# Substitutions in a nanobody against a Nonlabens PIN domain protein

The target is a PIN domain-containing protein from Nonlabens: MKDRIFVDSNIFIYLLDSKNLQKQRKAGSFLKSIEEADVQISTQVVKEFCNVMINKFKLSETTVRDSLSLFSRMSIADTPISLIQKAIQLKYKYQLQFYDSIIVAAALETHCNILYSEDMQHSQSIEGLQIINPFQN

The starting nanobody binder, numbered sequentially rather than by an antibody scheme: EVQLVESGGGLVQPGGSLRLSCAASGRTSSLKIMGWFRQAPGQEREFVALIYLSSGSTDYSDSAKGRFTISRDNAKNTVYLQMNSLKPEDTGVYFCAASELEAFAFDYWGQGTQVTVSS

In silico complex, binder last:
């Protein structure tokens, strides 16, 4: 059985980080290491990636659209109000930051085994979801 | 692994021209995009130009449009940046970058070459 993994948006944004080359390289290596996995992301990842390309780098429409191929093999989840209601429950139950609780809720609702995130506590487990920092060694 | 080596930097008067080169070596057949960034002291690196190695399609920053031209050699392992009508604002270290994806996400970076435009 393949693991279904959820990847936090910050990991993709590091691919565009022109100040911190080390994190950029680590993010690239991590994404290559999971290219055969069943990867789940939120629509927020794609929106933030596009926003940086459009507004910070001011790339042409063609370059922005072509760069979406990075996401072509990933499953992309929406954030309906029912997911936000679950996130609120998780925030209060586990004392999470609210945006973290949205990410955890999305991973749980899409039946992921693993959530890759830099900003949450490495090796934490929430309702069977294991949270892993991909940049820890 | 891919190594990128820039050359062609130097000191030039305002209004002058320079041609930068970036030679890629190693596993270059995997590269899809190459490009140029630049960095003035105390500033973050800013995008200058890119070229899709297969199609030859290009993209430029606003500051480069109309003055700079990116091109590639027939073997698609060397790219050039022809810089015309140089201004003091163009002063900085110019870095070559390359991607194994047809995406704005660069895996490889050169050491940089200094361009100085002095009035």
């Amino acid at each position: 059985m393949k693991d279904r993994i959820f990847v936090d948006s910050n990991i993709f944004i590091y691919l565009l980080d022109s100040k911190n080359l080390q994190k950029q390289r680590k993010a690239g290596s991590f994404l290559k290491s999971i290219e055969e996995a069943d990867v789940q992301i939120s629509t927020q990842v794609v929106k933030e990636f596009c926003n940086v390309m459009i507004n910070k780098f001011k790339l042409s429409e063609t370059t922005v659209r072509d760069s979406l191929s990075l996401f072509s093999r990933m499953s992309i989840a929406d954030t309906p109000i029912s997911l936000i209601q679950k996130a609120i429950q998780l925030k209060y139950k586990y004392q999470l930051q609210f945006y973290d609780s949205i990410i955890v809720a999305a991973a749980l609702e899409t039946h992921c085994n693993i959530l890759y995130s830099e900003d949450m506590q490495h090796s934490q487990s929430i309702e069977g979801l294991q949270i892993i920092n991909p940049f820890q060694n | 692994e891919v190594q990128l080596v820039e050359s062609g930097g130097g000191l030039v008067q305002p209004g002058g021209s320079l041609r930068l080169s970036c030679a890629a070596s190693g596993r270059t057949s995997s590269l899809k995009i190459m490009g140029w960034f630049r960095q003035a002291p105390g500033q973050e690196r800013e995008f200058v130009a890119l070229i899709y190695l297969s199609s030859g399609s290009t993209d430029y920053s606003d500051s480069a449009k109309g003055r700079f031209t990116i091109s590639r050699d027939n073997a698609k392992n060397t790219v050039y940046l022809q810089m015309n009508s140089l201004k003091p604002e163009d002063t900085g270290v110019y870095f070559c970058a390359a991607s194994e994806l047809e995406a704005f996400a660069f895996d490889y970076w050169g050491q940089g070459t200094q361009v100085t435009v002095s009035s």

All structures and binding outcomes here are computed predictions, with no experiment behind them.

## Round 1: D59E and F106I

The binder's Asp59, in CDR2, hydrogen-bonds to target Ser60 and Thr63, while Phe106, in CDR3, has no consistent partner. If D59E and F106I are applied, predicted binding falls sharply.

The variant has no reliable docked position. Glutamate may overshoot the hydrogen bonds that aspartate makes, although F106I could also be responsible. The starting design remains the template.

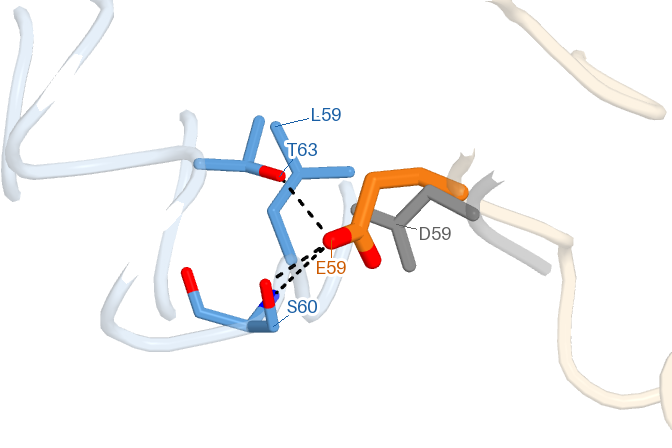
D59E beside target Leu59, Ser60 and Thr63, with the old side chain gray, the new one orange and target residues blue. Only one of the repeated predictions is pictured each time, with dashes for its possible hydrogen bonds; only those that persist from model to model count as bonds in the text.

## Round 2: Y52L and F104S

The binder's Tyr52, in CDR2, hydrogen-bonds to target Asp66. Phe104, in CDR3, nestles among target Leu16, Met53, Phe57 and Leu59, and its backbone bonds to Ser67. The prediction for Y52L with F104S is a major setback.

No dependable pose emerges, and the template stays. Serine probably leaves the hydrophobic patch unfilled, while leucine cannot bond to Asp66.

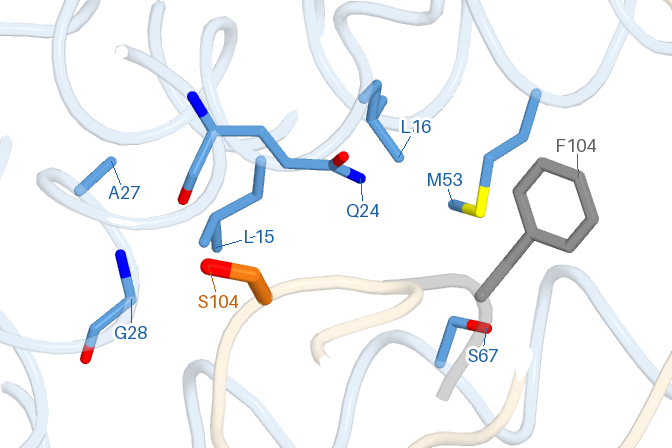
F104S laid onto the earlier pose, near target Leu15, Leu16, Met53 and Ser67.

## Round 3: F104M and D107N

This round changes the binder's Phe104, on that hydrophobic patch, and CDR3's Asp107, which grazes target Lys32. Predicted affinity for F104M with D107N declines from the template's, so neither is kept.

Met104 holds target Phe57 and Leu59 but loses Leu16, Met53 and the Ser67 bond, and Asn107 only brushes Arg25. A flexible chain seems to fill the patch less well than a ring.

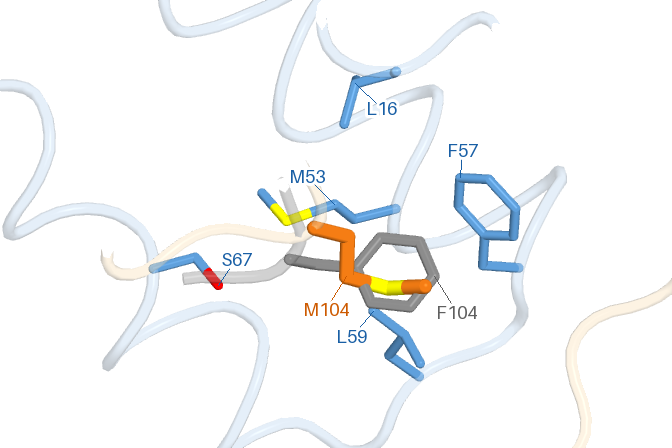
F104M among target Leu16, Met53, Phe57, Leu59 and Ser67.

## Round 4: D59N and A103V

The binder's Asp59 bonds to target Ser60 and Thr63, and Ala103, in CDR3, rests against Ser67. If you make D59N and A103V, modelled binding goes down.

The pose becomes uncertain, and both are dropped. Asparagine has aspartate's size but swaps an acceptor oxygen for a donor group, which may disrupt those bonds. Valine's bulk could also contribute.

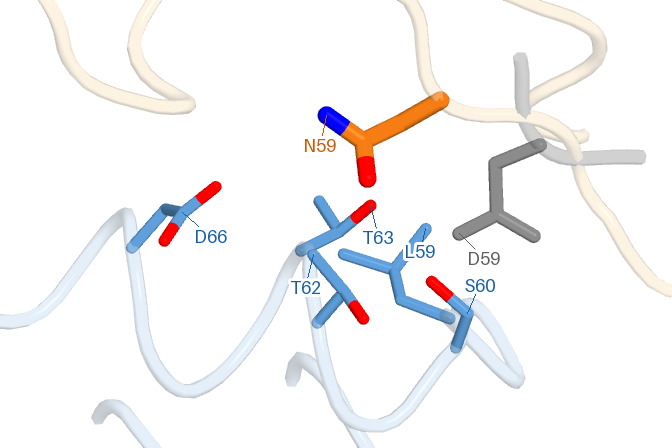
D59N near target Ser60, Thr62, Thr63 and Asp66.

## Round 5: D59S and F104L

The binder's Asp59 supplies hydrogen bonds around target Ser60, and Phe104 covers the patch around Met53. The D59S and F104L variant is predicted to bind far less strongly than the template.

It cannot be placed with confidence and is discarded. Both side chains shrink, so either may fall short of its former partners.

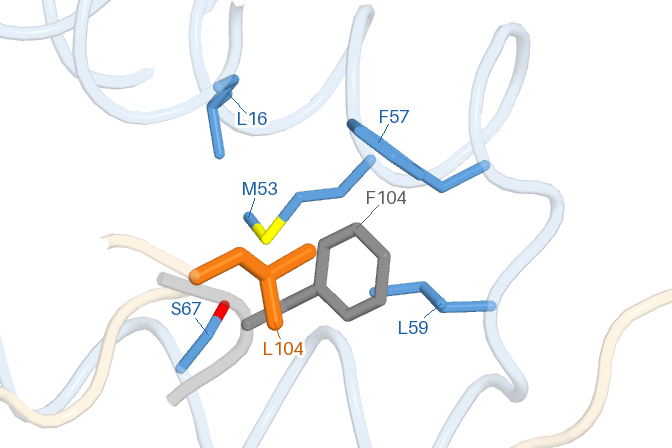
F104L beside target Leu16, Met53, Phe57, Leu59 and Ser67.

## Round 6: E100Q and F106K

In the binder's CDR3, Glu100 forms a salt bridge with target Lys32, while Phe106 makes no lasting contact. Introducing E100Q and F106K is expected to lower binding greatly.

No trustworthy complex results, and the template stands. Removing a negative charge and adding a positive one plausibly clashes with a helix bearing target Arg25 and Lys32.

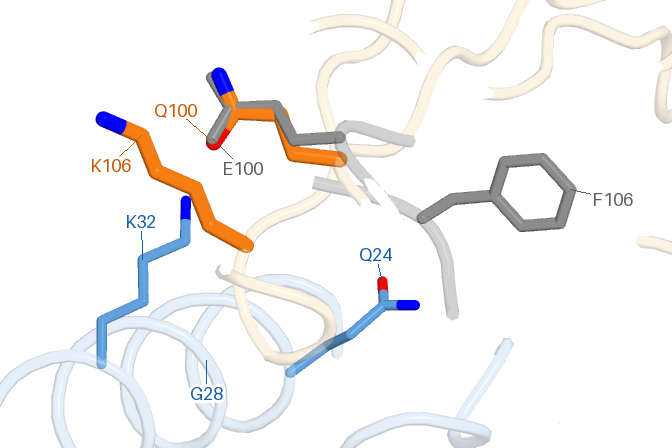
E100Q and F106K laid onto the earlier pose, near target Gln24, Gly28 and Lys32.

## Round 7: S57R and E102N

The binder's Ser57, in CDR2, has no regular target partner, and Glu102, in CDR3, skims target Asp66, Ser67 and Ser69. If S57R and E102N are applied, predicted binding goes up.

Arg57 lies against target Thr62, hydrogen-bonds to Thr63 and forms a salt bridge with Asp66. Asn102 remains peripheral but removes a negative charge near Asp66. Both plausibly suit this acidic spot, and the variant becomes the template.

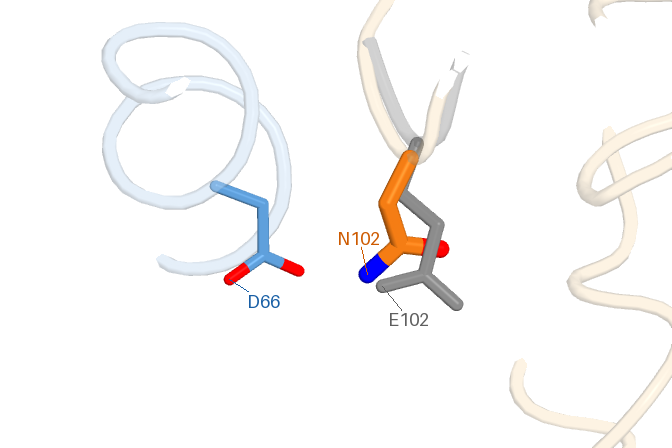
E102N next to target Asp66.

## Round 8: A103T and D107E

In the new template, binder Ala103 touches target Ser67, and Asp107 makes a salt bridge with target Lys32. The prediction for A103T with D107E is a neutral change.

Thr103 bonds to the backbone of target Ser67 and reaches Leu70, but Glu107 loses the salt bridge, and binder Tyr52 releases Asp66. Gains and losses may cancel. The template is unchanged.

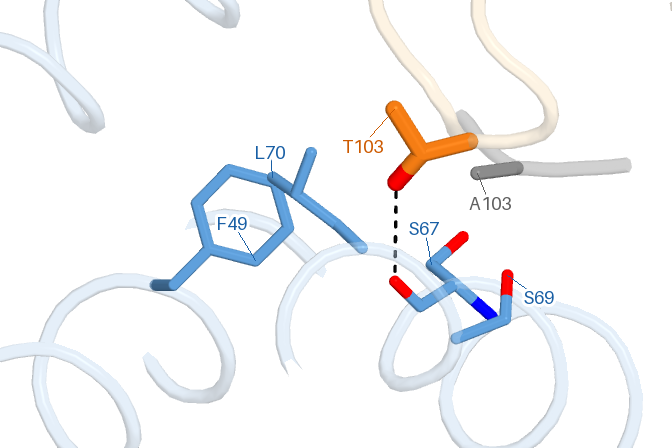
A103T beside target Phe49, Ser67, Ser69 and Leu70.

## Round 9: L50F and F104L

The binder's Leu50, in CDR2, lightly contacts target Thr63, and Phe104 occupies the hydrophobic patch. Predicted affinity for L50F with F104L drops far below the template's.

With no credible pose, the pair is set aside. A ring at position 50 evidently does not make up for removing one at 104, and may itself crowd the interface.

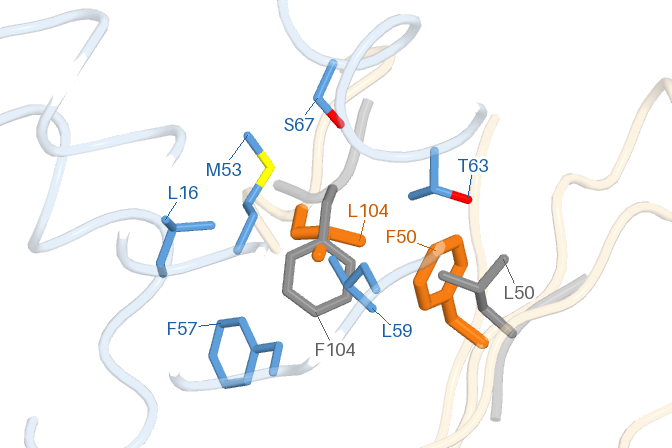
L50F and F104L near target Leu16, Met53, Phe57, Leu59 and Thr63.

## Round 10: N102Y and F104R

The binder's Asn102 sits loosely by target Asp66, Ser67 and Ser69, while Phe104 lies among nonpolar side chains. If you make N102Y and F104R, modelled binding falls steeply.

Docking is unresolved, and neither is retained. Burying arginine's charge in a hydrophobic patch is probably costly, though tyrosine's share is unknown.

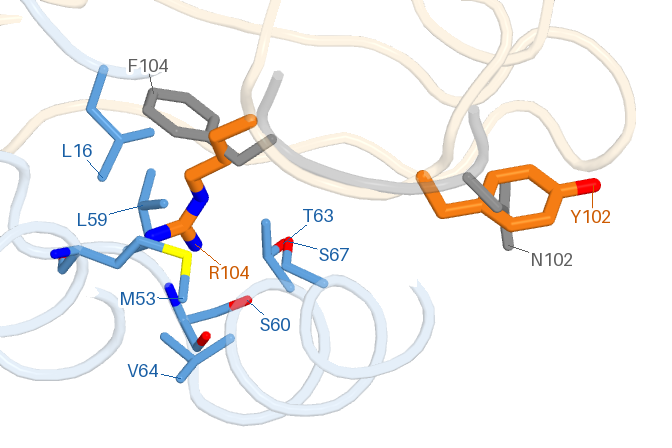
N102Y and F104R laid onto the earlier pose, near target Leu16, Met53, Leu59 and Ser67.

## Round 11: Y52H and Y108W

The binder's Tyr52 bonds to target Asp66, and Tyr108, in CDR3, grazes target Lys32. The Y52H and Y108W variant is predicted to bind less strongly than the template, which stays.

Trp108 leans on target Arg25, but His52 hardly reaches Thr63 and Asp66, and binder Arg57 loses its Thr63 bond. The smaller, more polar ring may support this corner poorly.

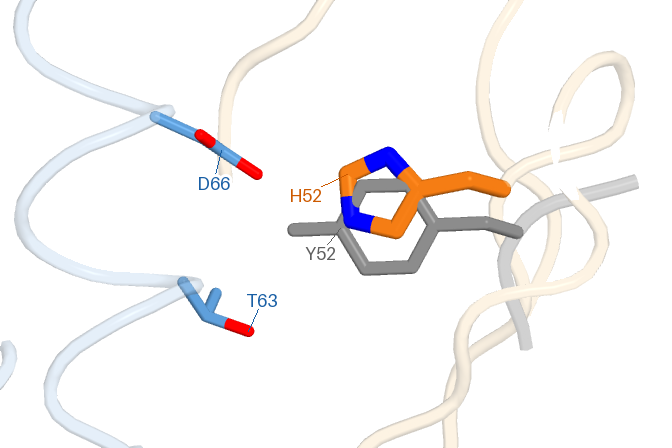
Y52H beside target Thr63 and Asp66.

## Round 12: Y52D and L101P

The binder's Tyr52 bonds to target Asp66, and Leu101, in CDR3, just reaches Leu70. Introducing Y52D and L101P is expected to weaken binding severely.

No convincing pose is found, and both are rejected. Aspartate would bring a like charge toward Asp66, and proline may distort the loop.

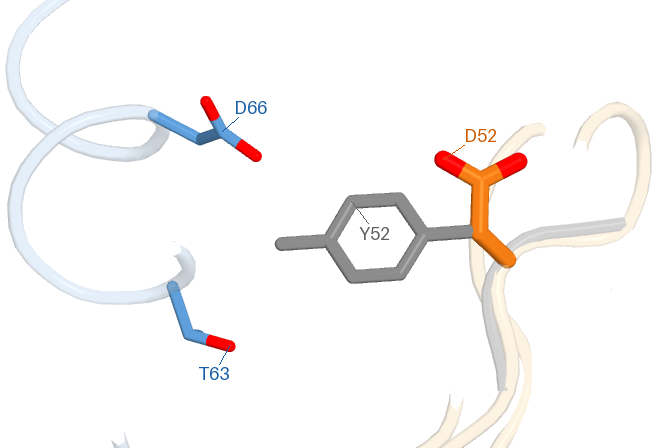
Y52D laid onto the earlier pose, near target Thr63 and Asp66.

## Round 13: A105G and D107P

In CDR3, the binder's Ala105 has no persistent contact, while Asp107 pairs with target Lys32. If A105G and D107P are applied, predicted binding rises.

Pro107 settles against target Leu15, Arg25 and Gly28, with a backbone bond to Arg25, and Gly105 brushes Leu15 and Leu16. Binder Leu101 gains target Leu15 and Leu31, and Glu1 pairs with Arg25.

The salt bridges to target Lys32 and the bond from binder Tyr52 to Asp66 disappear. Glycine and proline together may reshape the loop for closer packing that outweighs these losses. This variant is the new template.

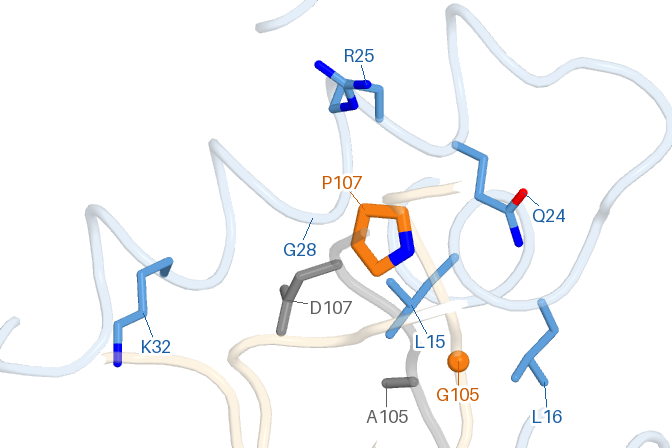
A105G and D107P near target Leu15, Leu16, Arg25, Gly28 and Lys32.

## Round 14: G105M and P107T

The binder's Gly105 skims target Leu15 and Leu16, and Pro107 rests on Leu15, Arg25 and Gly28. The prediction for G105M with P107T is a setback.

Met105 contacts target Leu15, but Thr107 disengages, binder Leu101 loses Leu15 and Leu31, and Glu1 loses Arg25. This supports the idea that loop shape matters, and the template keeps its glycine and proline.

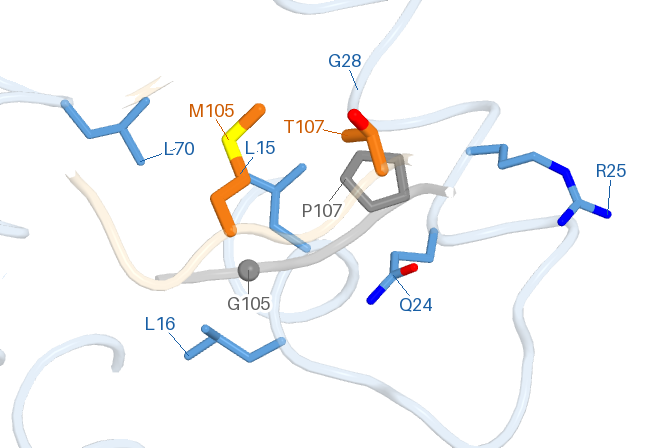
G105M and P107T near target Leu15, Leu16, Gln24, Arg25 and Gly28.

## Round 15: Y52F and F106L

The binder's Tyr52 now only grazes target Thr63 and Asp66, while Phe106 makes a backbone bond to Gln24. Predicted affinity for Y52F with F106L improves on the template's, and both are carried forward.

Phe52 presses against target Thr63 and Asp66, whereas Leu106 only brushes Leu15 and Gln24. Binder Ala103 gains Leu70, and Pro107 trades Gly28 for Gln24. With its hydrogen bond already gone, tyrosine's hydroxyl was probably dispensable, though F106L may share the credit.

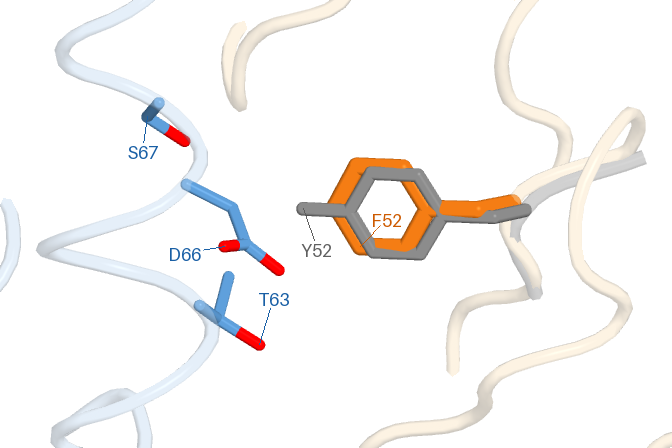
Y52F beside target Thr63, Asp66 and Ser67.

## Round 16: F52L and N102G

The binder's Phe52 lies against target Thr63 and Asp66, and Asn102 now makes a backbone bond to Ser69. If you make F52L and N102G, modelled binding goes down sharply, so the template stays.

Leu52 shifts to target Asp66 and Ser67, Gly102 loses the Ser69 bond, and binder Leu101 leaves Leu15. New contacts with target Phe57 and Leu59 do not compensate. Losing the ring and loosening CDR3 may both disturb the fit.

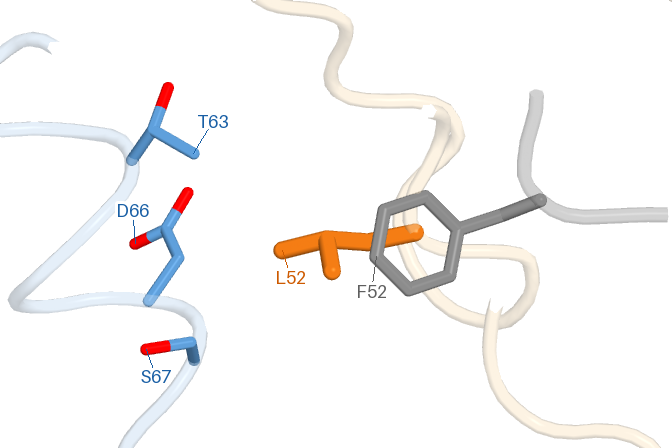
F52L beside target Thr63, Asp66 and Ser67.

## Round 17: D59Y and P107T

The binder's Asp59 still bonds to target Ser60 and Thr63, while Pro107 meets Leu15, Gln24 and Arg25. The D59Y and P107T variant is predicted to bind much more weakly than the template.

Its placement is unreliable, and it is dropped. Tyrosine is unlikely to reproduce aspartate's compact bonding, and threonine lacks proline's backbone constraint.

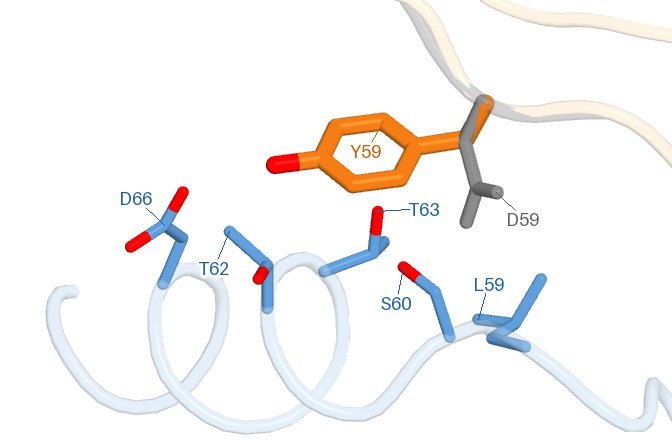
D59Y laid onto the earlier pose, near target Leu59, Ser60, Thr63 and Asp66.

## Round 18: R57P and G105F

The binder's Arg57 touches target Thr62 and pairs with Asp66, while Gly105 lies close to Leu15 and Leu16. Introducing R57P and G105F is expected to lower binding drastically.

No well-defined complex emerges, and the template stands. Proline cannot form the salt bridge, and phenylalanine may not fit where glycine sits.

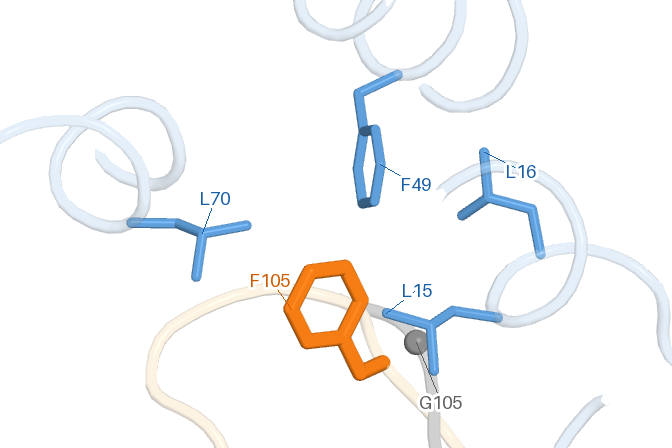
G105F near target Leu15, Leu16, Phe49 and Leu70.

## The resulting design

The best design is the round 15 template, carrying Y52F, S57R, E102N, A105G, F106L and D107P. It is predicted to bind far better than the start, with a confidently modelled interface.

Its sequence is: EVQLVESGGGLVQPGGSLRLSCAASGRTSSLKIMGWFRQAPGQEREFVALIFLSSGRTDYSDSAKGRFTISRDNAKNTVYLQMNSLKPEDTGVYFCAASELNAFGLPYWGQGTQVTVSS

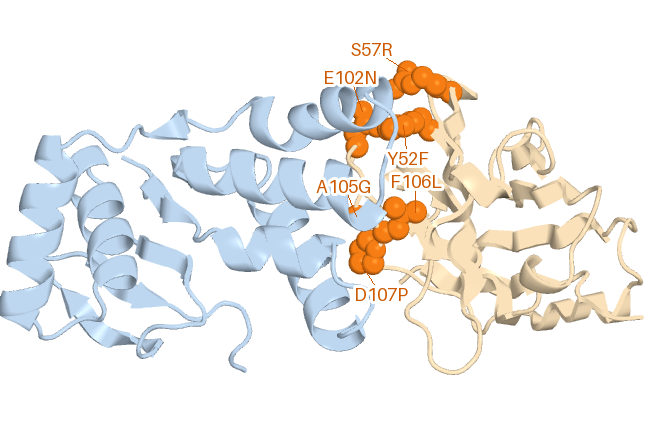
The whole final complex, with the target pale blue, the binder pale orange and side chains that differ from the start as orange spheres.

## What this target wants

Substitutions always came in pairs, so preferences at single positions are inferences. The predictions favor phenylalanine at binder position 104, against target Leu16, Met53, Phe57 and Leu59. Around it, they favor Leu101 against target Leu15, Leu31 and Leu70, a small residue at 103, and Gly105 with Pro107 to fit CDR3 along the helix bearing Gln24 and Arg25.

In CDR2, they favor Asp59 for hydrogen bonds to target Ser60 and Thr63, Arg57 to pair with Asp66, and a six-membered aromatic ring at 52. The framework also contributes in the model: binder Glu44 pairs with target Lys19 and Lys56, Glu1 pairs with Arg25, and Trp109 meets Ser18, Leu21 and Gln24.

The predictions discourage replacing binder Phe104 or Asp59, putting bulk at 105, or exchanging Pro107 for threonine. They also suggest avoiding negative charge near target Asp66 and added positive charge near target Lys32, which already lies close to the binder's own Lys32.